# A nanobody against a DUF1659 protein

An aspartate on a β-strand, flanked by a proline and an isoleucine, marks this site on the DUF1659 domain-containing protein of *Anaerovibrio lipolyticus*. Nearby lies a helix face of alanines and glycine. All structures and binding outcomes here are computed, not measured.

Target: MVNRTVVSSALKFGFETEEEKNGQPVIETKTISNMNGLASDEDFQAVAGEIAPLYNKIPDIVYRVDTVALEAA

Starting nanobody: QVQLVESGGGVVQAGGSLRLSCAASGSTDNITRMAWYRQAPGNVRRLVAAILPVVGMTNYEDSVRGRFTISRDNAENTVSLQMNSLKPEDTAIYYCNVKAPPEGTIDLERSWGQGTQVTVSS

This is the structural model for those sequences.
Amino acid sequence: MVNRTVVSSALKFGFETEEEKNGQPVIETKTISNMNGLASDEDFQAVAGEIAPLYNKIPDIVYRVDTVALEAA
Amino acid sequence: QVQLVESGGGVVQAGGSLRLSCAASGSTDNITRMAWYRQAPGNVRRLVAAILPVVGMTNYEDSVRGRFTISRDNAENTVSLQMNSLKPEDTAIYYCNVKAPPEGTIDLERSWGQGTQVTVSS
């Protein structure tokens, strides 16, 4: 039996920069740490809608990032 | 792959209006940002308007703010640009653009339409 525990959760905003590495645009991220890992994706979306306008530039992508611990029985 | 088909370009008198449309097809589930760019003769391609659908956020080039409106039709994966109060300096080829990450990555791939000509005569 394997159990999953969300140990951290974050909201990230990705912004393309003018720089390239290996022919790909470099993405800069801004991270809101310590999000509630039990909150719904809709709650994350609502928070993103409040925060995104505070940046100087429109984000190109918004992520939810959860870190989960796996425990063997 | 995302394929983009633009329509709605043409010739219009100064002060007139046009509505550009861009239909996205193919692997459209991951599209994160949709935009219109334009390129006038002898100039670089420049952003006109962008929309970030997940939060309903839009952005406009200063010279078009208040005259142009970008919008998205969620059901058809269509992005539109309503252009009002058109001026001769708005004459350009208009390109639809979308950004989408490949599955399992944070990289952003860009897809472009072939462009549609808008000509505003005085």
């Amino acid at each position: 039996m394997v159990n999953r525990t969300v140990v951290s959760s974050a909201l990230k905003f990705g912004f393309e920069t003018e720089e390239e590495k290996n022919g790909q645009p470099v993405i800069e991220t801004k991270t809101i740490s310590n999000m509630n890992g039990l909150a719904s994706d809709e709650d994350f979306q609502a928070v993103a809608g409040e925060i995104a306008p505070l940046y100087n530039k429109i984000p190109d992508i918004v992520y939810r990032v959860d870190t989960v611990a796996l425990e063997a029985a | 792959q995302v394929q983009l088909v633009e329509s709605g370009g043409g010739v219009v008198q100064a002060g007139g209006s046009l509505r550009l449309s861009c239909a996205a097809s193919g692997s459209t589930d991951n599209i994160t940002r949709m935009a219109w760019y334009r390129q006038a003769p002898g100039n670089v391609r420049r952003l006109v308007a962008a929309i970030l659908p997940v939060v309903g956020m839009t952005n406009y080039e200063d010279s078009v703010r208040g005259r142009f409106t970008i919008s998205r039709d969620n059901a058809e994966n269509t992005v539109s640009l309503q252009m009002n109060s058109l001026k001769p300096e708005d004459t350009a080829i208009y390109y639809c653009n979308v950004k989408a990450p490949p599955e399992g990555t944070i990289d952003l791939e860009r897809s472009w339409g072939q462009g549609t000509q808008v000509t505003v005569s005085s």

Numbering is sequential along each chain, and residues are the nanobody's unless assigned to the target. Initially, R33 and K99 form salt bridges with that aspartate, target D60. CDR2 covers the target's helix and I58, while CDR3 reaches target E16, I27, I61 and Y63.

## Step 1. Position 106

Replacing I with V at position 106 neither gains nor loses predicted affinity. The shorter CDR3 residue still rests against target Y63 but loses its backbone hydrogen bond to it, which apparently matters little. The starting design remains the running best.

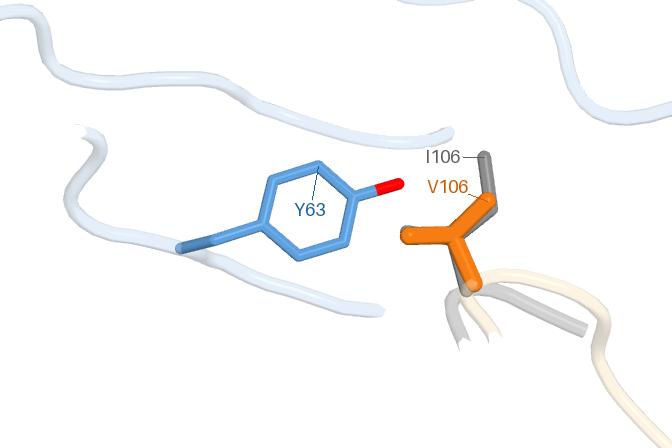
I to V at position 106 beside target Y63, with the old side chain gray, the new orange and target residues blue. Each close-up shows one of several predicted models, with close polar atoms joined by dashes; a bond that most other predictions lack is treated as absent in the text.

## Step 2. Positions 32, 33 and 52

Here T to R at position 32, R to N at 33 and L to F at 52 lower predicted binding. Previously, T32 hydrogen-bonds to the backbone of target D60, R33 pairs with its charge, and L52 meets target I58 and P59. The variant cannot be placed reliably, and no single replacement can be blamed.

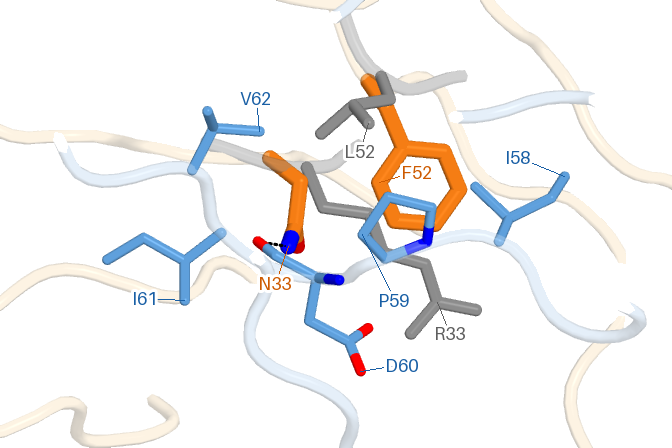
L to F at 52 and R to N at 33, with target I58 through V62.

## Step 3. Positions 32, 33 and 54

After T to V at position 32, R to Q at 33 and V to G at 54, modelled binding moves downward. The replacements remove a hydroxyl and a charge facing target D60, plus a side chain touching target Q45 and V62. Any of these may matter, as the new arrangement is uncertain.

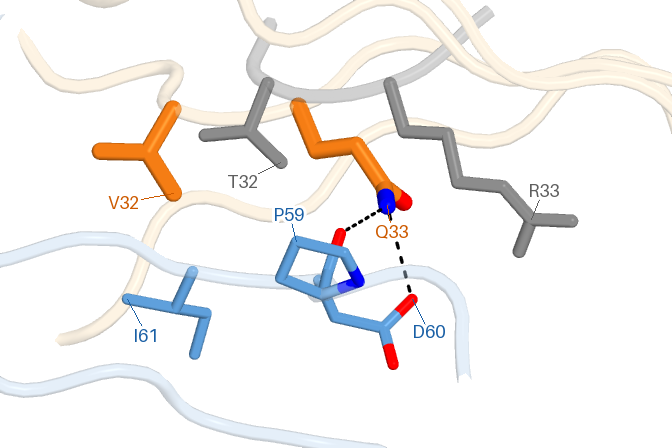
R to Q at 33 and T to V at 32, with target P59, D60 and I61.

## Step 4. Position 107

The predicted outcome for D to Q at position 107 is a gain, and the replacement is kept. The CDR3 aspartate has no steady partner, whereas glutamine grazes target Q24 and P25. Such light contact explains little; removing negative charge near an acidic site may help.

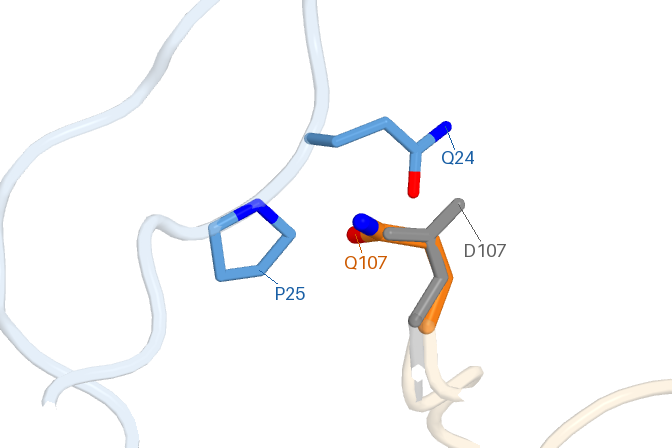
D to Q at 107, with target Q24 and P25.

## Step 5. Positions 56, 57 and 110

With G to D at position 56, M to T at 57 and R to H at 110, computed affinity is higher, and all three carry forward. D56 finds no lasting contact. The smaller T57 keeps target A52 and P53 but releases target I58 and P59. H110 trades a salt bridge with target E16 for a hydrogen bond and packing, while K99 and L108 stop packing there. The credit cannot be apportioned.

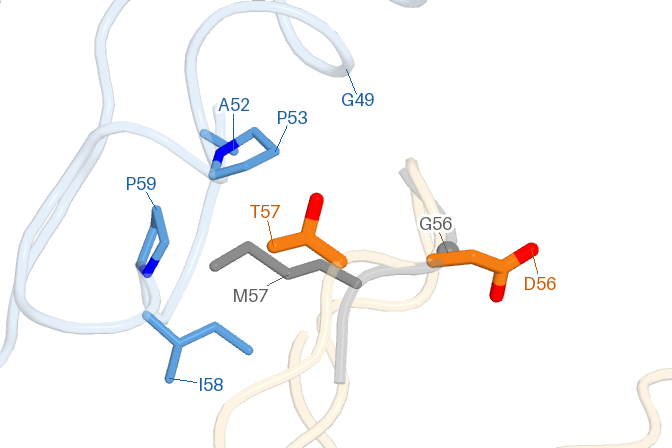
M to T at 57 and G to D at 56, with target A52, P53, I58 and P59.

## Step 6. Position 33

The variant with R to V at position 33 is predicted to bind far less avidly than the running best. Valine cannot reproduce the CDR1 salt bridge to target D60, and no dependable complex emerges. In this background, the charge pair seems important.

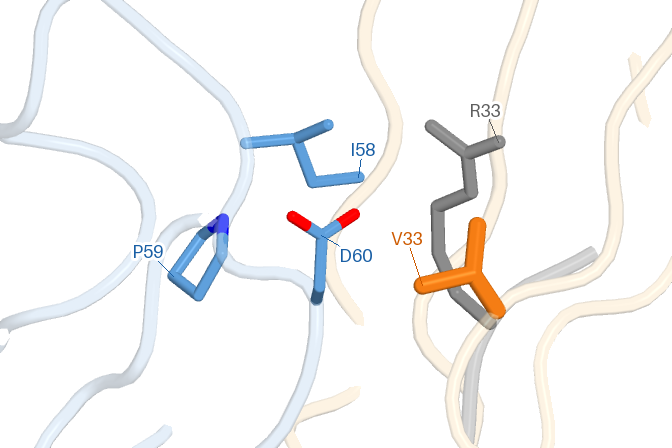
R to V at 33, overlaid on the earlier pose, with target I58, P59 and D60.

## Step 7. Positions 29, 33 and 106

As a result of D to S at position 29, R to V at 33 and I to R at 106, predicted affinity is lost. V33 touches target D60 without a salt bridge, a plausible cause. Position 29 still lacks a steady partner, and R106, like the isoleucine, only brushes target I27 and Y63.

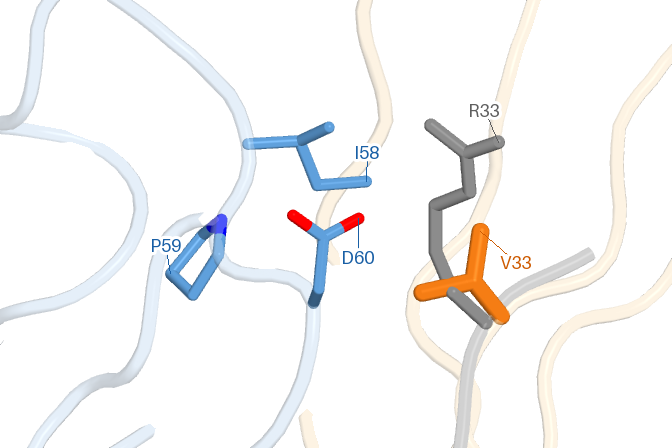
R to V at 33, with target I58, P59 and D60.

## Step 8. Positions 55, 101 and 106

Here V to T at position 55, P to A at 101 and I to R at 106 raise predicted binding, giving a new running best. T55 retains target A48 and G49 but leaves target Q45, A101 loosens from target I61, and R106 stays peripheral. K99 and L108 regain packing on target E16, but other contacts lapse, so the gain has no clear explanation.

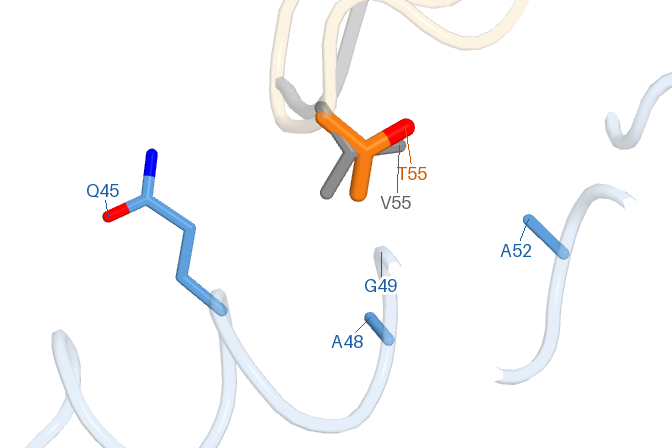
V to T at 55, with target Q45, A48, G49 and A52.

## Step 9. Position 55

Per the model, binding moves downward after T to L at position 55. Leucine adds contacts with target Q45 and V62, but L52 loses target V62 and T57 loses target A52. A longer side chain against the helix may displace its neighbours.

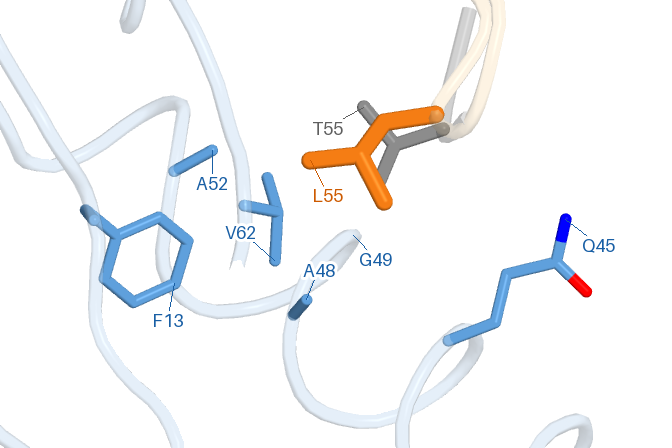
T to L at 55, with target Q45, A48, G49 and V62.

## Step 10. Position 54

The computed outcome for V to L at position 54 is a gain, and leucine is kept. It preserves the backbone hydrogen bond to target Q45 and now packs against that residue as well as target V62. T57 and N59 also recover target I58. The extra carbon probably fills space between helix and strand.

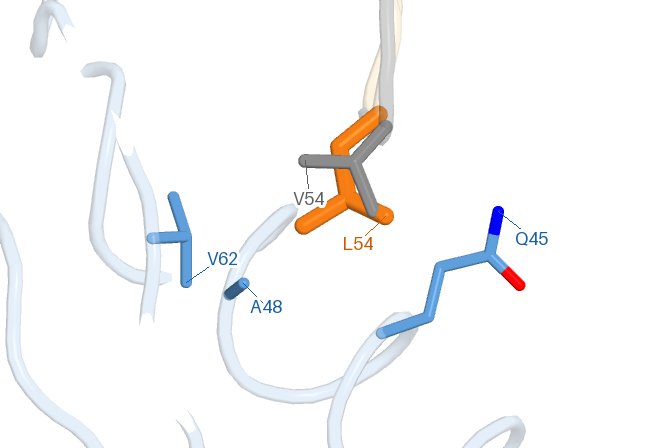
V to L at 54, with target Q45, A48 and V62.

## Step 11. Position 51

With I to E at position 51, predicted affinity is lower than for the running best. Either residue only skims target I58, but T57 and N59 lose their hold on it as L52 gains one. A charge at this usually inward-facing position may disturb CDR2.

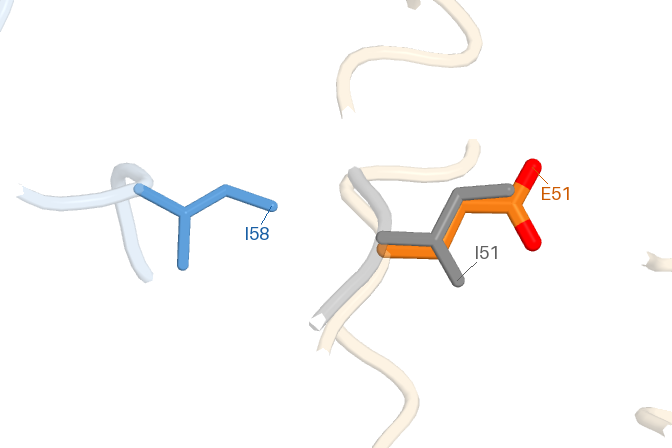
I to E at 51, with target I58.

## Step 12. Positions 54, 57 and 58

The variant with L to W at position 54, T to D at 57 and T to N at 58 is expected to bind far less avidly. Its placement is unresolved. Tryptophan may crowd target Q45 and V62, and aspartate may suit the nonpolar target A52, P53 and I58 poorly.

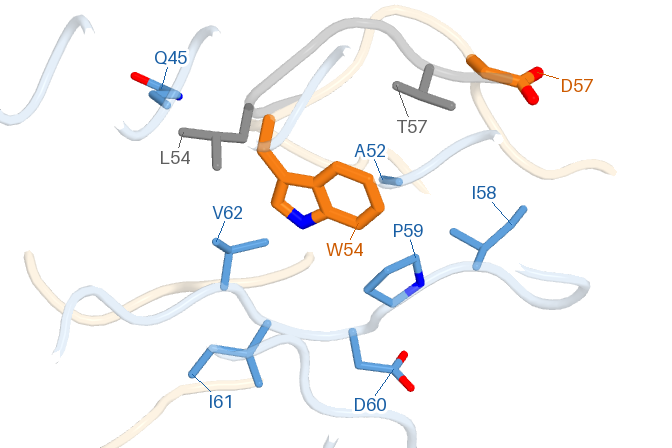
L to W at 54 and T to D at 57, with target Q45, A52, I58 and V62.

## Step 13. Positions 54, 55 and 108

As a result of L to S at position 54, T to L at 55 and L to N at 108, much predicted affinity is lost. No trustworthy structure results. Two well-packed leucines become polar, including L108, which otherwise touches target E16, I27, D60 and I61, and L55 is already unfavorable alone.

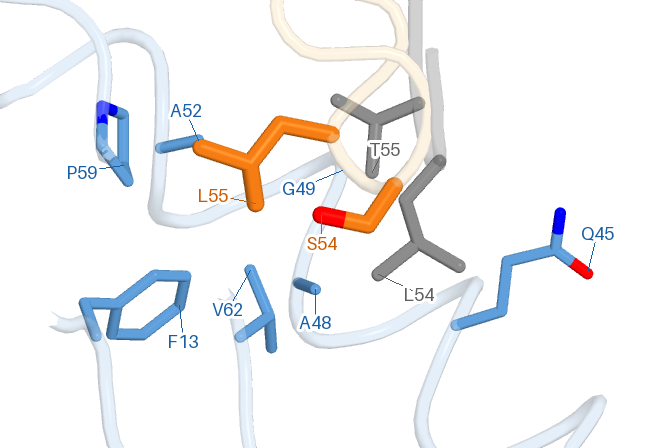
T to L at 55 and L to S at 54, overlaid on the earlier pose, with target Q45, A48, G49 and V62.

## Step 14. Positions 52, 101 and 108

Here L to W at position 52, A to Y at 101 and L to F at 108 sharply lower predicted binding. The docking is uncertain, but three aromatics may be too bulky where L52 meets target P59 and V62 and the other two approach target I61.

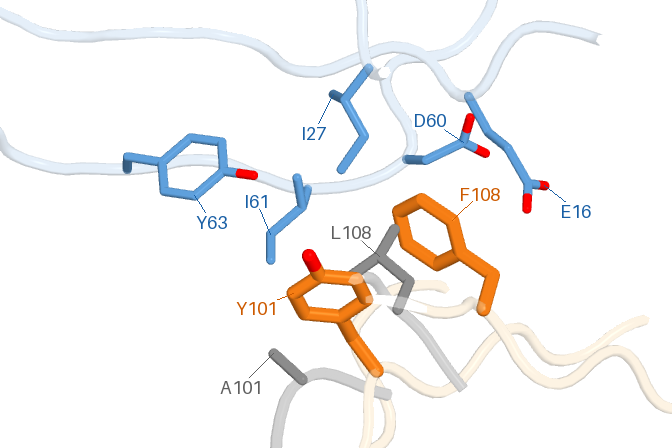
L to F at 108 and A to Y at 101, with target E16, I27, D60, I61 and Y63.

## Step 15. Position 108

Modelled binding moves steeply downward after L to Y at position 108. This single replacement leaves no credible pose. The space among target E16, I27, D60 and I61 apparently fits leucine but not a larger, rigid phenol ring.

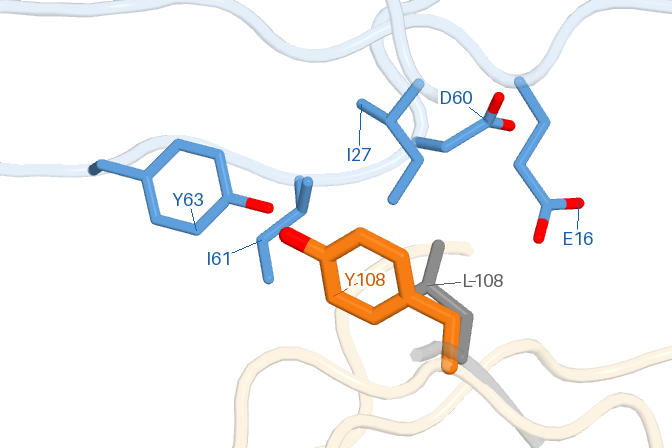
L to Y at 108, overlaid on the earlier pose, with target E16, I27, D60 and I61.

## Step 16. Positions 33, 53 and 54

The predicted outcome for R to V at position 33, P to V at 53 and L to V at 54 is a wash, so the running best stands. V33 touches target D60 without the salt bridge, V53 has no steady partner, and V54 keeps target Q45 and V62. The contacts do not explain why losing arginine is tolerated here.

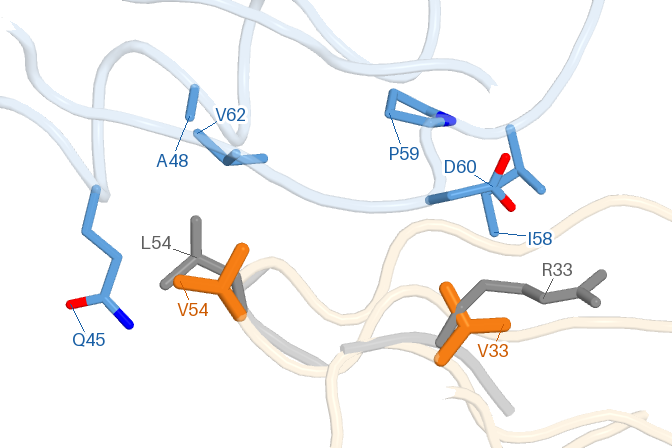
L to V at 54 and R to V at 33, with target Q45, I58, D60 and V62.

## What the target wants

The best design comes from step 10 and also carries the replacements of steps 4, 5 and 8. Its interface is confidently modelled, and it is predicted to bind far better than the start.

Final nanobody: QVQLVESGGGVVQAGGSLRLSCAASGSTDNITRMAWYRQAPGNVRRLVAAILPLTDTTNYEDSVRGRFTISRDNAENTVSLQMNSLKPEDTAIYYCNVKAAPEGTRQLEHSWGQGTQVTVSS

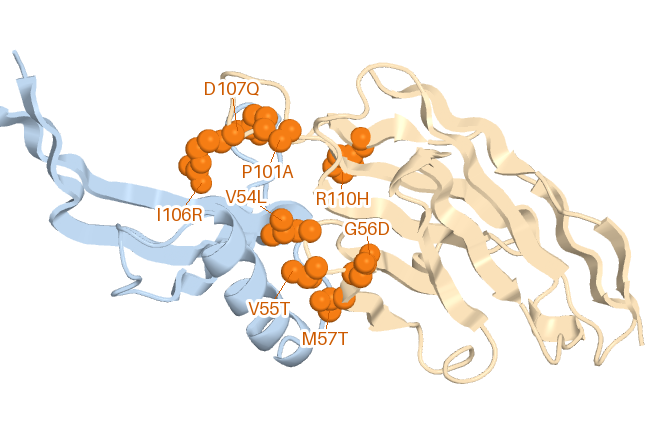
The final complex, target pale blue and nanobody pale orange, with side chains that differ from the start as orange spheres.

Around target D60, the predictions favor keeping the hydrogen-bonding T32 and the positive R33 and K99, although the cost of losing R33 ranges from large to negligible with the accompanying sequence. Target E16 pairs with K99 and hydrogen-bonds to H110.

Elsewhere they favor side chains of moderate size. The clearest cases are leucine at 54, against target Q45 and V62, leucine at 108, against target I27 and I61, and a compact residue at 55, over target A48 and G49. L52, T57 and N59 complete the cover around target I58 and P59, though none is tested alone. The predictions disfavor leucine at 55, glutamate at 51, tyrosine at 108 and, on weaker evidence from combined replacements, aromatics at 52 or 54.